# Fitting a nanobody to a strand surface bordered by charges

A binder at this site had to cover exposed strands where small nonpolar patches lie among glutamates, arginines and lysines. Burying the patches is favorable, but burying a charge without a partner is costly. The target was a bacterial protein containing an EF-Tu/EF1A C-terminal domain.

Target sequence: MSHFHRPPDVEALVEFLPTSEGGKERSVRSGYRPNHLVAQNLLTSGHHEYLDKESVAPGESAKAQIWFLSPEQYPGCMWEGRVVRVQEGSRLVGHATITKVLNALLEKI

Starting nanobody: EVQLVESGGGLVQPGGSLRLSCAASGRISSILFMGWYRQAPGKGRELVAGIGGRSGLTGYADSVKGRFTISRDNAKNTLYLQMNSLRPEDTAVYYCAFTLANDDPNAVDNPEYWGQGTLVTVSS

Computed backbone of the complex, before any changes:
């Protein structure tokens, strides 16, 4: 059960880079809160809940629901098929491909 | 530069099947995502099916789950959509799109390449 009081902002296919390609060294679980490059020079954290895996290793992929920190600050930036960089600081660790936009504020018209 | 060409659209009766193809040509770098989209008259473009470029993980719109299957060939330059049990509400122009890795580390959006579309009409 998610502890969030609101629906997720998006659903996404999250693909993590292998460690050998500069990705993470360790697996992640639901509750992982990486940065997402949602606009030019705008990294924002987002909470991941994985729907199809308990643990996601480097080089693996999972379906996720994502809650962004301050979605009102970047309206209209999400659309189905958008591939968003997933980062720890400046380090690319994976990509999130948006498959559903659930928060209408984020939906690109 | 990448060019995408869809084929396989046409007129089909409800319950019928079609297979769409998307042939990619040109300079194809690392593919991040491949998708089939559709746009019905008076509606926005929607993602119907997608496949992760590295993982091969597939996703489907709820309206097509169990009826449509996305796949790619071994060369990863051709994307397919097998459409079974077609319904009148599947009538739309279908587009394929590829998203490639961006060479610019400061770019927000990865480049997307789109086909011209192929019309699918499901009617008795």
């Amino acid at each position: 059960m998610s502890h969030f009081h609101r629906p997720p902002d998006v659903e996404a296919l999250v693909e993590f880079l292998p460690t050998s390609e500069g990705g993470k060294e360790r697996s992640v679980r639901s509750g992982y809160r990486p940065n997402h490059l949602v606009a030019q020079n705008l990294l924002t954290s987002g909470h991941h809940e994985y729907l199809d895996k308990e643990s996601v290793a480097p080089g693996e992929s999972a379906k996720a629901q994502i809650w962004f920190l301050s979605p009102e600050q970047y309206p209209g930036c999400m659309w189905e098929g958008r591939v968003v960089r997933v980062q720890e600081g400046s380090r690319l660790v994976g990509h999130a491909t948006i498959t559903k936009v659930l928060n209408a504020l984020l939906e690109k018209i | 530069e990448v060019q995408l060409v869809e084929s396989g659209g046409g007129l089909v009766q409800p319950g019928g099947s079609l297979r769409l193809s998307c042939a990619a040509s040109g300079r194809i770098s690392s593919i991040l995502f491949m998708g089939w989209y559709r746009q019905a008259p008076g509606k926005g473009r929607e993602l119907v099916a997608g496949i992760g470029g590295r993982s091969g993980l597939t996703g489907y719109a709820d309206s097509v789950k169990g009826r449509f299957t996305i796949s790619r060939d071994n060369a990863k330059n051709t994307l397919y959509l097998q459409m079974n049990s077609l319904r009148p509400e599947d009538t739309a122009v279908y587009y394929c799109a590829f998203t490639l890795a961006n060479d610019d580390p400061n770019a927000v959006d990865n480049p997307e390449y789109w086909g011209q579309g192929t019309l699918v009409t499901v009617s008795s």

All structures were computed, and statements about binding reflect scores of those predicted interfaces, not measurements. Residues are numbered sequentially along each chain, without an antibody numbering scheme. Every mutation was in the binder, and the starting nanobody served as the initial running best.

## The loops around target E15 and V83

The design with S55E+V108S was predicted to bind far more weakly than the running best, and it had no reliable placement. In CDR2, S55 had hydrogen-bonded to target E15 and S61, so a glutamate there may have been repelled by E15. In CDR3, serine offered less nonpolar surface where V108 had rested against target A39 and Q40.

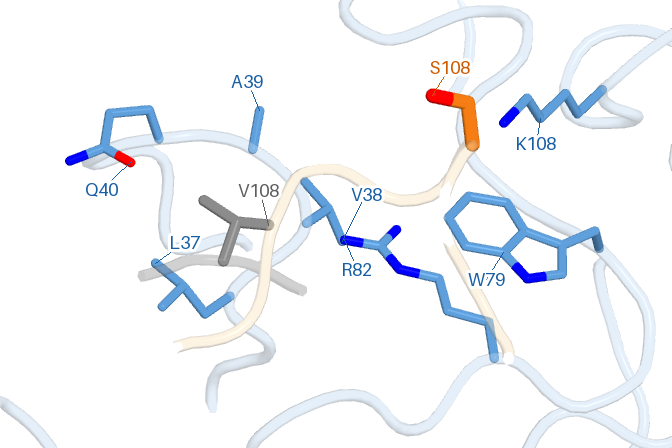
V108S near target A39 and Q40, overlaid on the earlier pose, with the old side chain gray, the new one orange and target residues blue. Only one of the repeated predictions is pictured each time, with dashes for its possible hydrogen bonds; a bond that most other predictions lack is treated as absent in the text.

L32F+T99I brought a large predicted loss and left the binding geometry uncertain. L32 in CDR1 had lain against target V83 and H95, and the binder's T99 in CDR3 also touched V83. Both replacements were larger and may have crowded that patch.

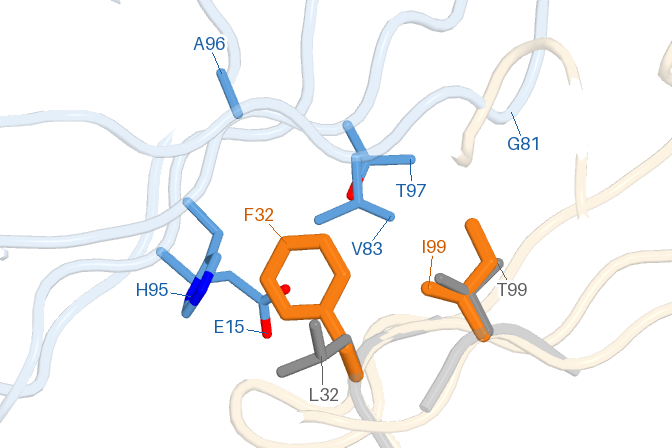
L32F+T99I near target V83 and H95, overlaid on the earlier pose.

L32I+N110P ranked higher and became the running best. Isoleucine kept leucine's contacts with target V83 and H95. In CDR3, N110 had hydrogen-bonded to the backbone of that same valine, whereas proline packed against it. A rigid, nonpolar ring plausibly suited this spot, though the gain could not be assigned to one mutation.

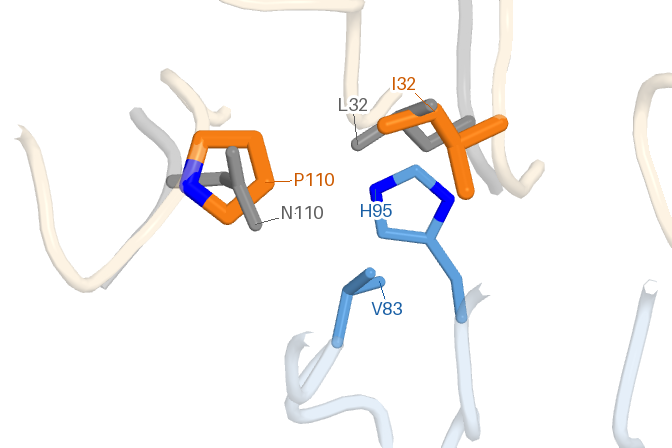
L32I+N110P beside target V83 and H95.

With V108T+P110V, predicted binding was much weaker and the complex could not be modelled with confidence. Threonine put a hydroxyl where V108 had met target L37, A39 and Q40. Valine at 110 stayed nonpolar but gave up the ring that had touched target V83 and may have braced the loop.

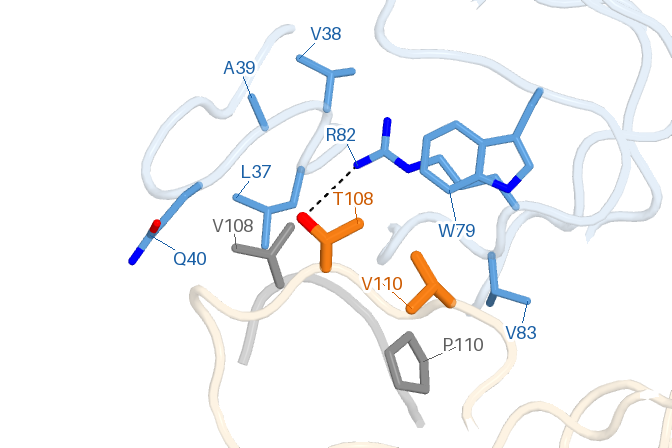
V108T+P110V with target L37, A39, Q40 and V83.

I32V+R54K was far inferior by the score, with no dependable pose. Valine shortened the side chain facing target V83 and H95. R54 in CDR2 had lain against target P18, formed a salt bridge with E21 and made a backbone hydrogen bond to E15. Lysine kept the charge but lacked arginine's broad, flat tip, which may have mattered here.

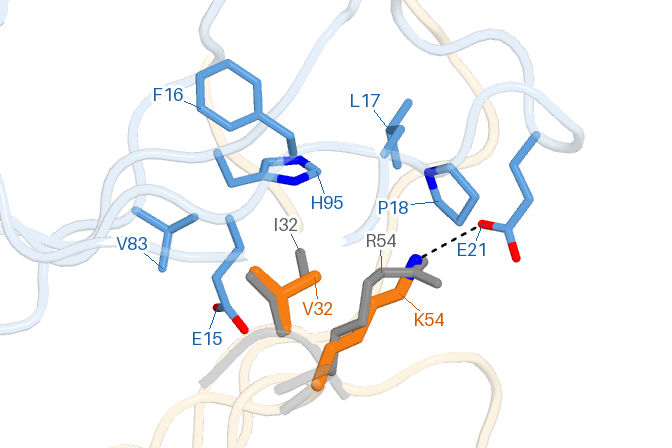
I32V+R54K with target E15, P18, E21, V83 and H95.

S55P+T58S ranked far lower. Serine at 58 preserved threonine's backbone hydrogen bond to target K63, while proline lost the bonds from S55 to target E15 and S61. Proline also restricts the backbone and might have strained this turn of CDR2.

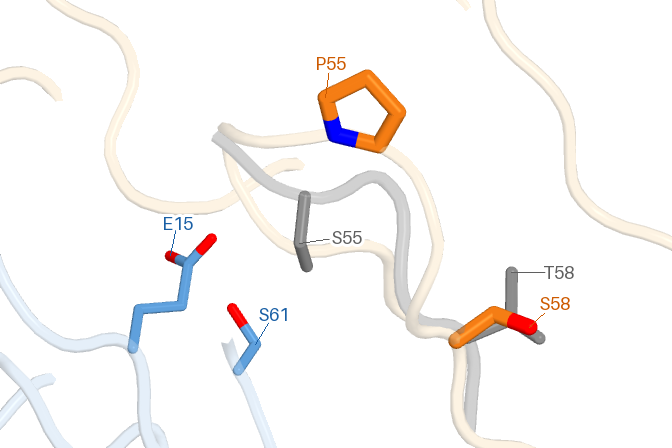
S55P+T58S near target E15 and S61.

## The central strands and their margins

A large predicted loss followed F33I+T99E, and the nanobody's position became uncertain. Isoleucine removed the CDR1 aromatic ring that had covered target T97. Glutamate put a charge where the binder's T99 had touched the nonpolar target V83, probably an unfavorable place to shed water.

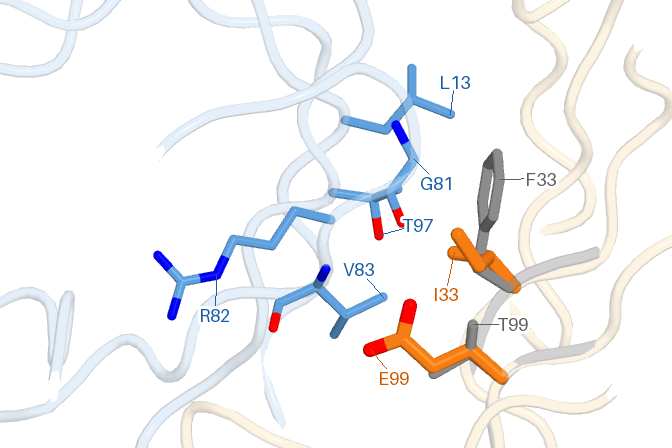
F33I+T99E near target V83 and T97, overlaid on the earlier pose.

G52Y+T99Y was predicted to bind much more weakly and yielded no trustworthy complex. G52 in CDR2 had only grazed target L13 and E15, and the binder's T99 had contacted target V83. Either tyrosine may have been too bulky. Position 99 had now received nonpolar, charged and aromatic replacements, all larger than threonine and all in losing pairs.

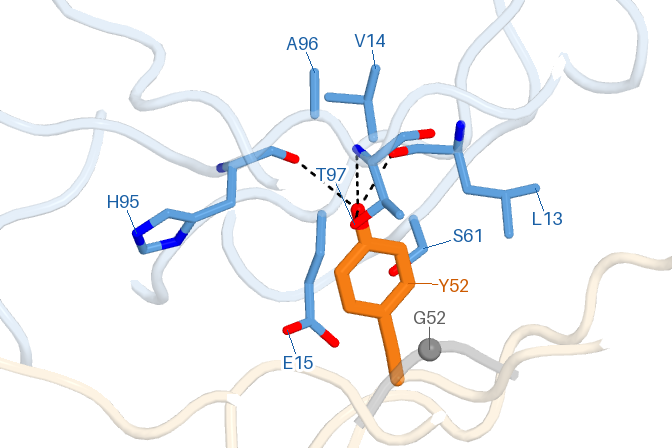
G52Y near target L13 and E15.

A107S+V108D also ranked far lower, without a credible pose. A107 in CDR3 had only brushed target R85. Aspartate at 108 was the more drastic change, introducing a charge where valine had covered target L37, A39 and Q40.

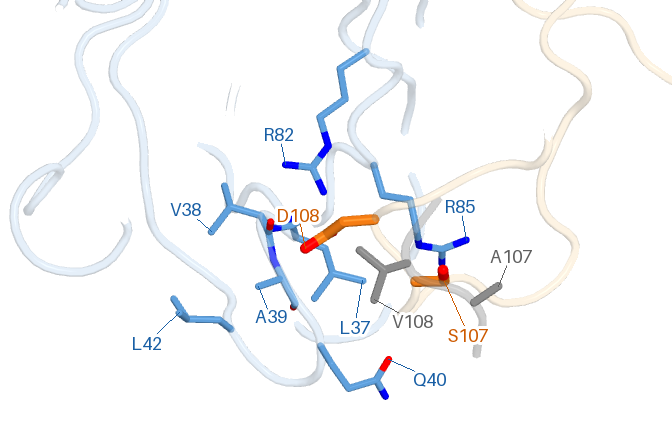
A107S+V108D near target L37, A39, Q40 and R85, overlaid on the earlier pose.

I32L+N102S was predicted to bind more tightly and became the running best. The restored leucine touched target V83 and H95 just as isoleucine had, and neither residue at CDR3 position 102 made a lasting contact. The contacts did not explain the gain, but it showed that isoleucine was not required at 32.

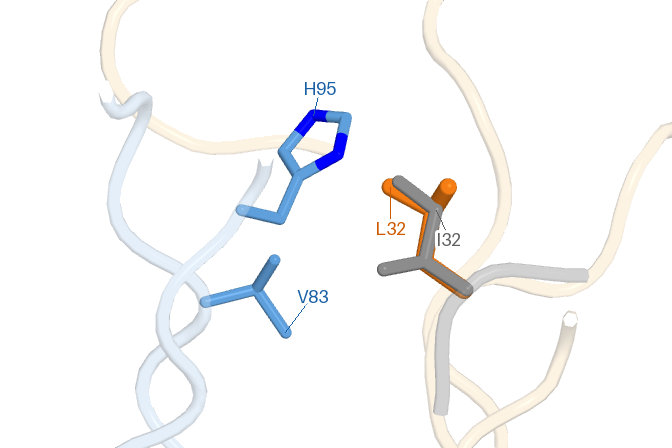
I32L beside target V83 and H95.

## CDR2 opposite target L13 and E15

For G50R+G53D, predicted binding was far weaker and no convincing placement emerged. G50 had lightly touched target L13, and G53 had grazed target E15. Arginine may have found too little room, while aspartate risked repulsion from E15.

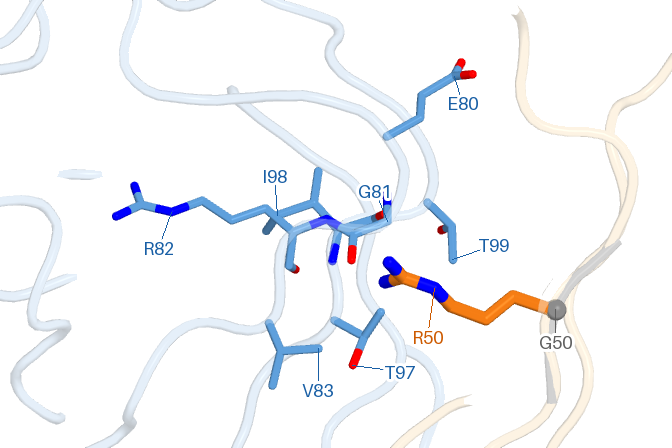
G50R near target E80, V83 and T97, overlaid on the earlier pose.

G52L+S55G gave a predicted gain and was carried forward as the running best. Leucine packed against target L13, which glycine had scarcely reached, while G55 gave up serine's hydrogen bonds to target E15 and S61. The binder's R54 exchanged its backbone hydrogen bond to E15 for a salt bridge, and its P105 lost a backbone bond to target R85.

The serine's bonds were therefore dispensable in this setting. Flexible glycine may have suited the turn better than proline had, while leucine plausibly filled a gap without tyrosine's bulk.

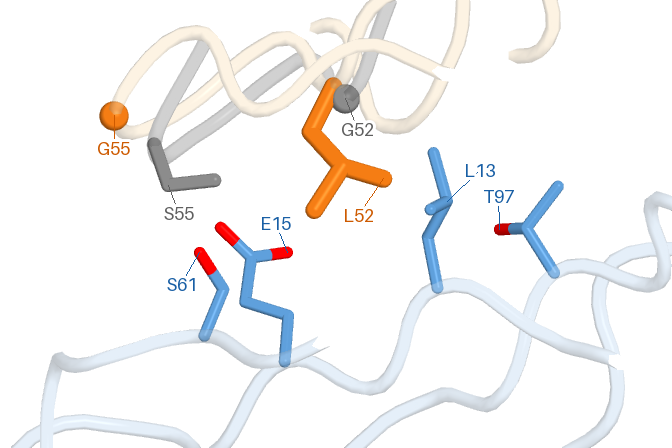
G52L+S55G with target L13, E15 and S61.

## The CDR3 and CDR2 sides of the interface

V108S+P110D was much inferior by the score. Serine lost valine's contacts with target L37, A39 and Q40, and aspartate lost proline's contact with target V83, although the binder's D109 newly touched target W79. Both positions seemed to prefer nonpolar side chains.

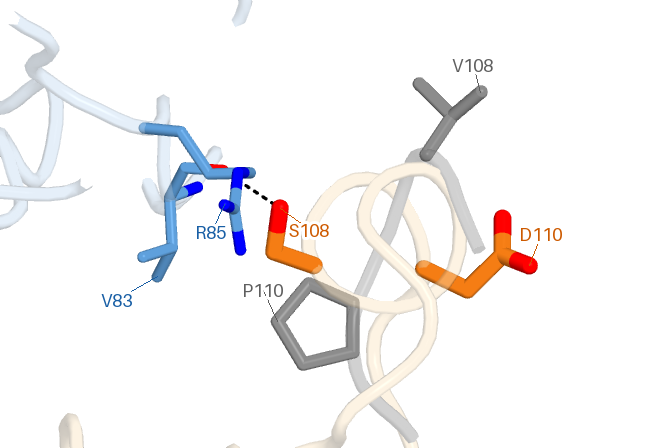
V108S+P110D near target V83 and R85, with the old binder laid onto the new pose.

L52G+D109E was predicted to bind more weakly. In CDR3, glutamate kept aspartate's salt bridge to target R82 and added contact with W79. Glycine, however, gave up the packing against target L13, and R54 lost its salt bridge to target E15. The binder's G53 and R54 gained backbone bonds to E15, and F33 reached target G81, apparently without compensating. This supported a role for L52 but did not isolate it.

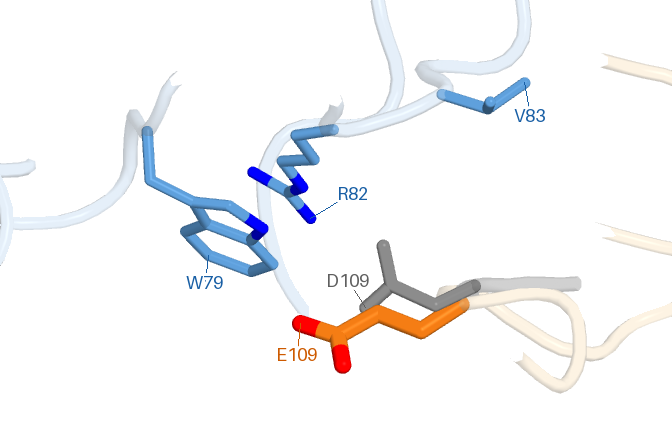
D109E with target W79, R82 and V83.

A101L+D103P left predicted binding about the same, and the running best was retained. Neither original CDR3 residue had held a contact with the target. Leucine just reached target H95, proline stayed clear, and the binder's P105 regained its backbone bond to target R85. This stretch seemed tolerant of change.

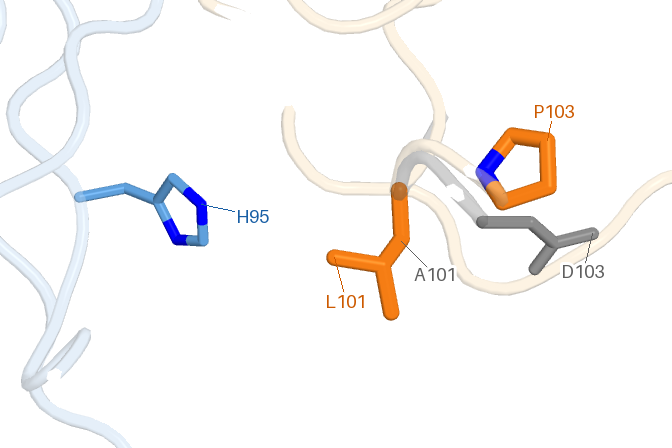
A101L+D103P near target H95.

I31V+E112L produced a large predicted loss. CDR1 position 31 had no stable contact before or after. In CDR3, E112 had skimmed target G81, whereas leucine met target Q73 in a shifted pose. Framework residue L47 lost its backbone bond to target E80 and its packing on target T99, and R54 lost its salt bridge to target E15. The new contact apparently could not repay those losses.

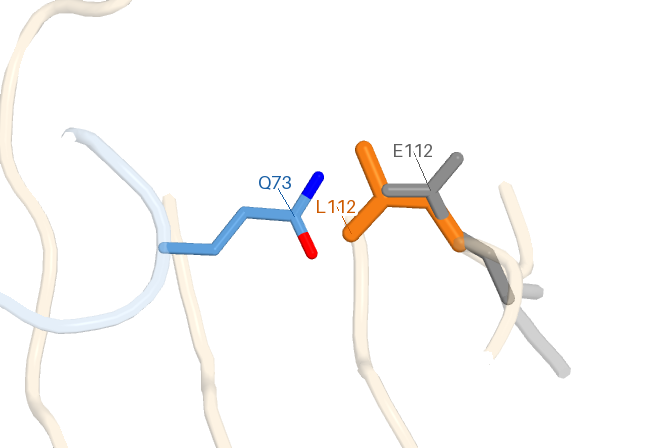
E112L beside target Q73, with the old binder laid onto the new pose.

L52P+R54K ranked far lower. Proline still touched target L13 and also met E15. Lysine kept the packing on target E15 and P18 and the salt bridge to E21, but had a backbone bond to E15 in place of arginine's second bridge. The binder's T58 lost its bond to target K63, while G53 gained one to target E15 and F33 reached target V83. Arginine may have been better at spanning both glutamates, or proline may have distorted the loop.

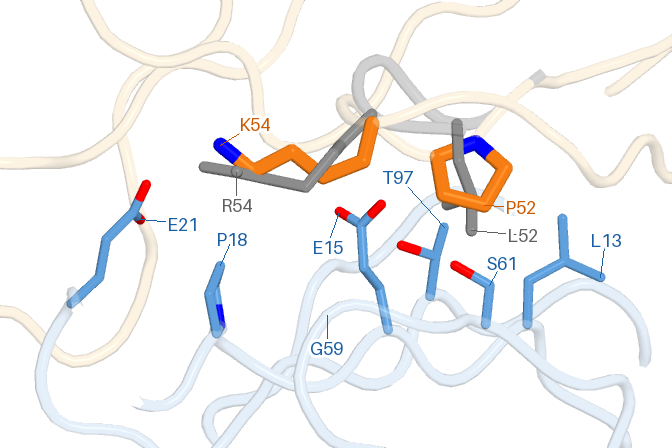
L52P+R54K with target L13, E15, P18 and E21.

With T58M+D109E, predicted binding was much weaker. Methionine lost the backbone bond to target K63, and the pose shifted. E109 kept the bridge to target R82, touched L37 and A39, and bonded to the backbone of Q40. The binder's F33 gained contacts with target G81 and V83, and its Y37 bonded to the backbone of target E80. Yet L47 lost its hold on target E80 and T99, and R54 lost its bridge to target E15, suggesting that the established contacts were worth more than the new ones.

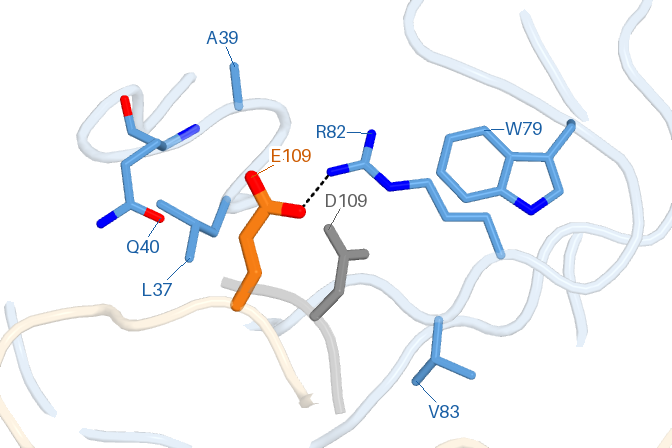
D109E with target L37, A39, Q40 and R82.

## What the target surface favored

The best design overall carried G52L+S55G+N102S+N110P. It ranked far higher than the starting nanobody, and its interface was predicted with confidence.

Final nanobody: EVQLVESGGGLVQPGGSLRLSCAASGRISSILFMGWYRQAPGKGRELVAGILGRGGLTGYADSVKGRFTISRDNAKNTLYLQMNSLRPEDTAVYYCAFTLASDDPNAVDPPEYWGQGTLVTVSS

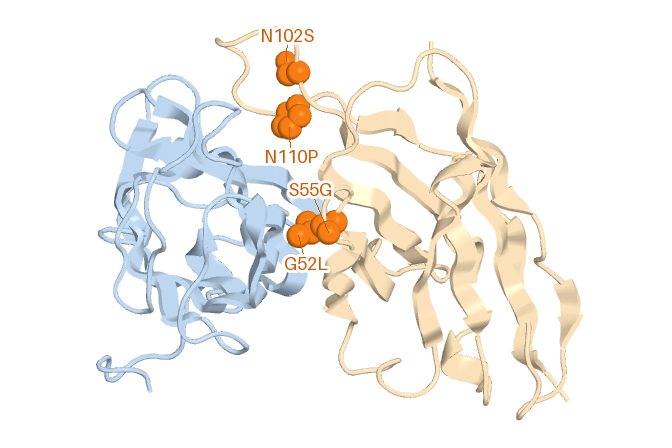
The final complex, with the target pale blue, the binder pale orange and side chains that differ from the start as orange spheres.

Because mutations came in pairs, individual preferences remained inferences. The predictions favored moderately sized nonpolar side chains over the strands: binder L52 on target L13, L57 on L13 and S61 through K63, L32 on H95, V108 on L37, A39 and Q40, and P110 on V83. The binder's aromatic F33 covered target T97, and its compact T99 touched target V83.

Around this core, the favored design matched charges, pairing binder R54 with target E15 and E21, D62 with K100, and D109 with R82. Backbone hydrogen bonds from binder L47 to target E80 and from T58 to K63 appeared to help hold the orientation.

The predictions favored keeping binder positions 50, 53, 55 and 99 small. They argued against acids facing target E15, polar replacements at binder positions 108 and 110, proline at 52 or 55, and new contacts that came at the cost of the L47 and R54 anchors.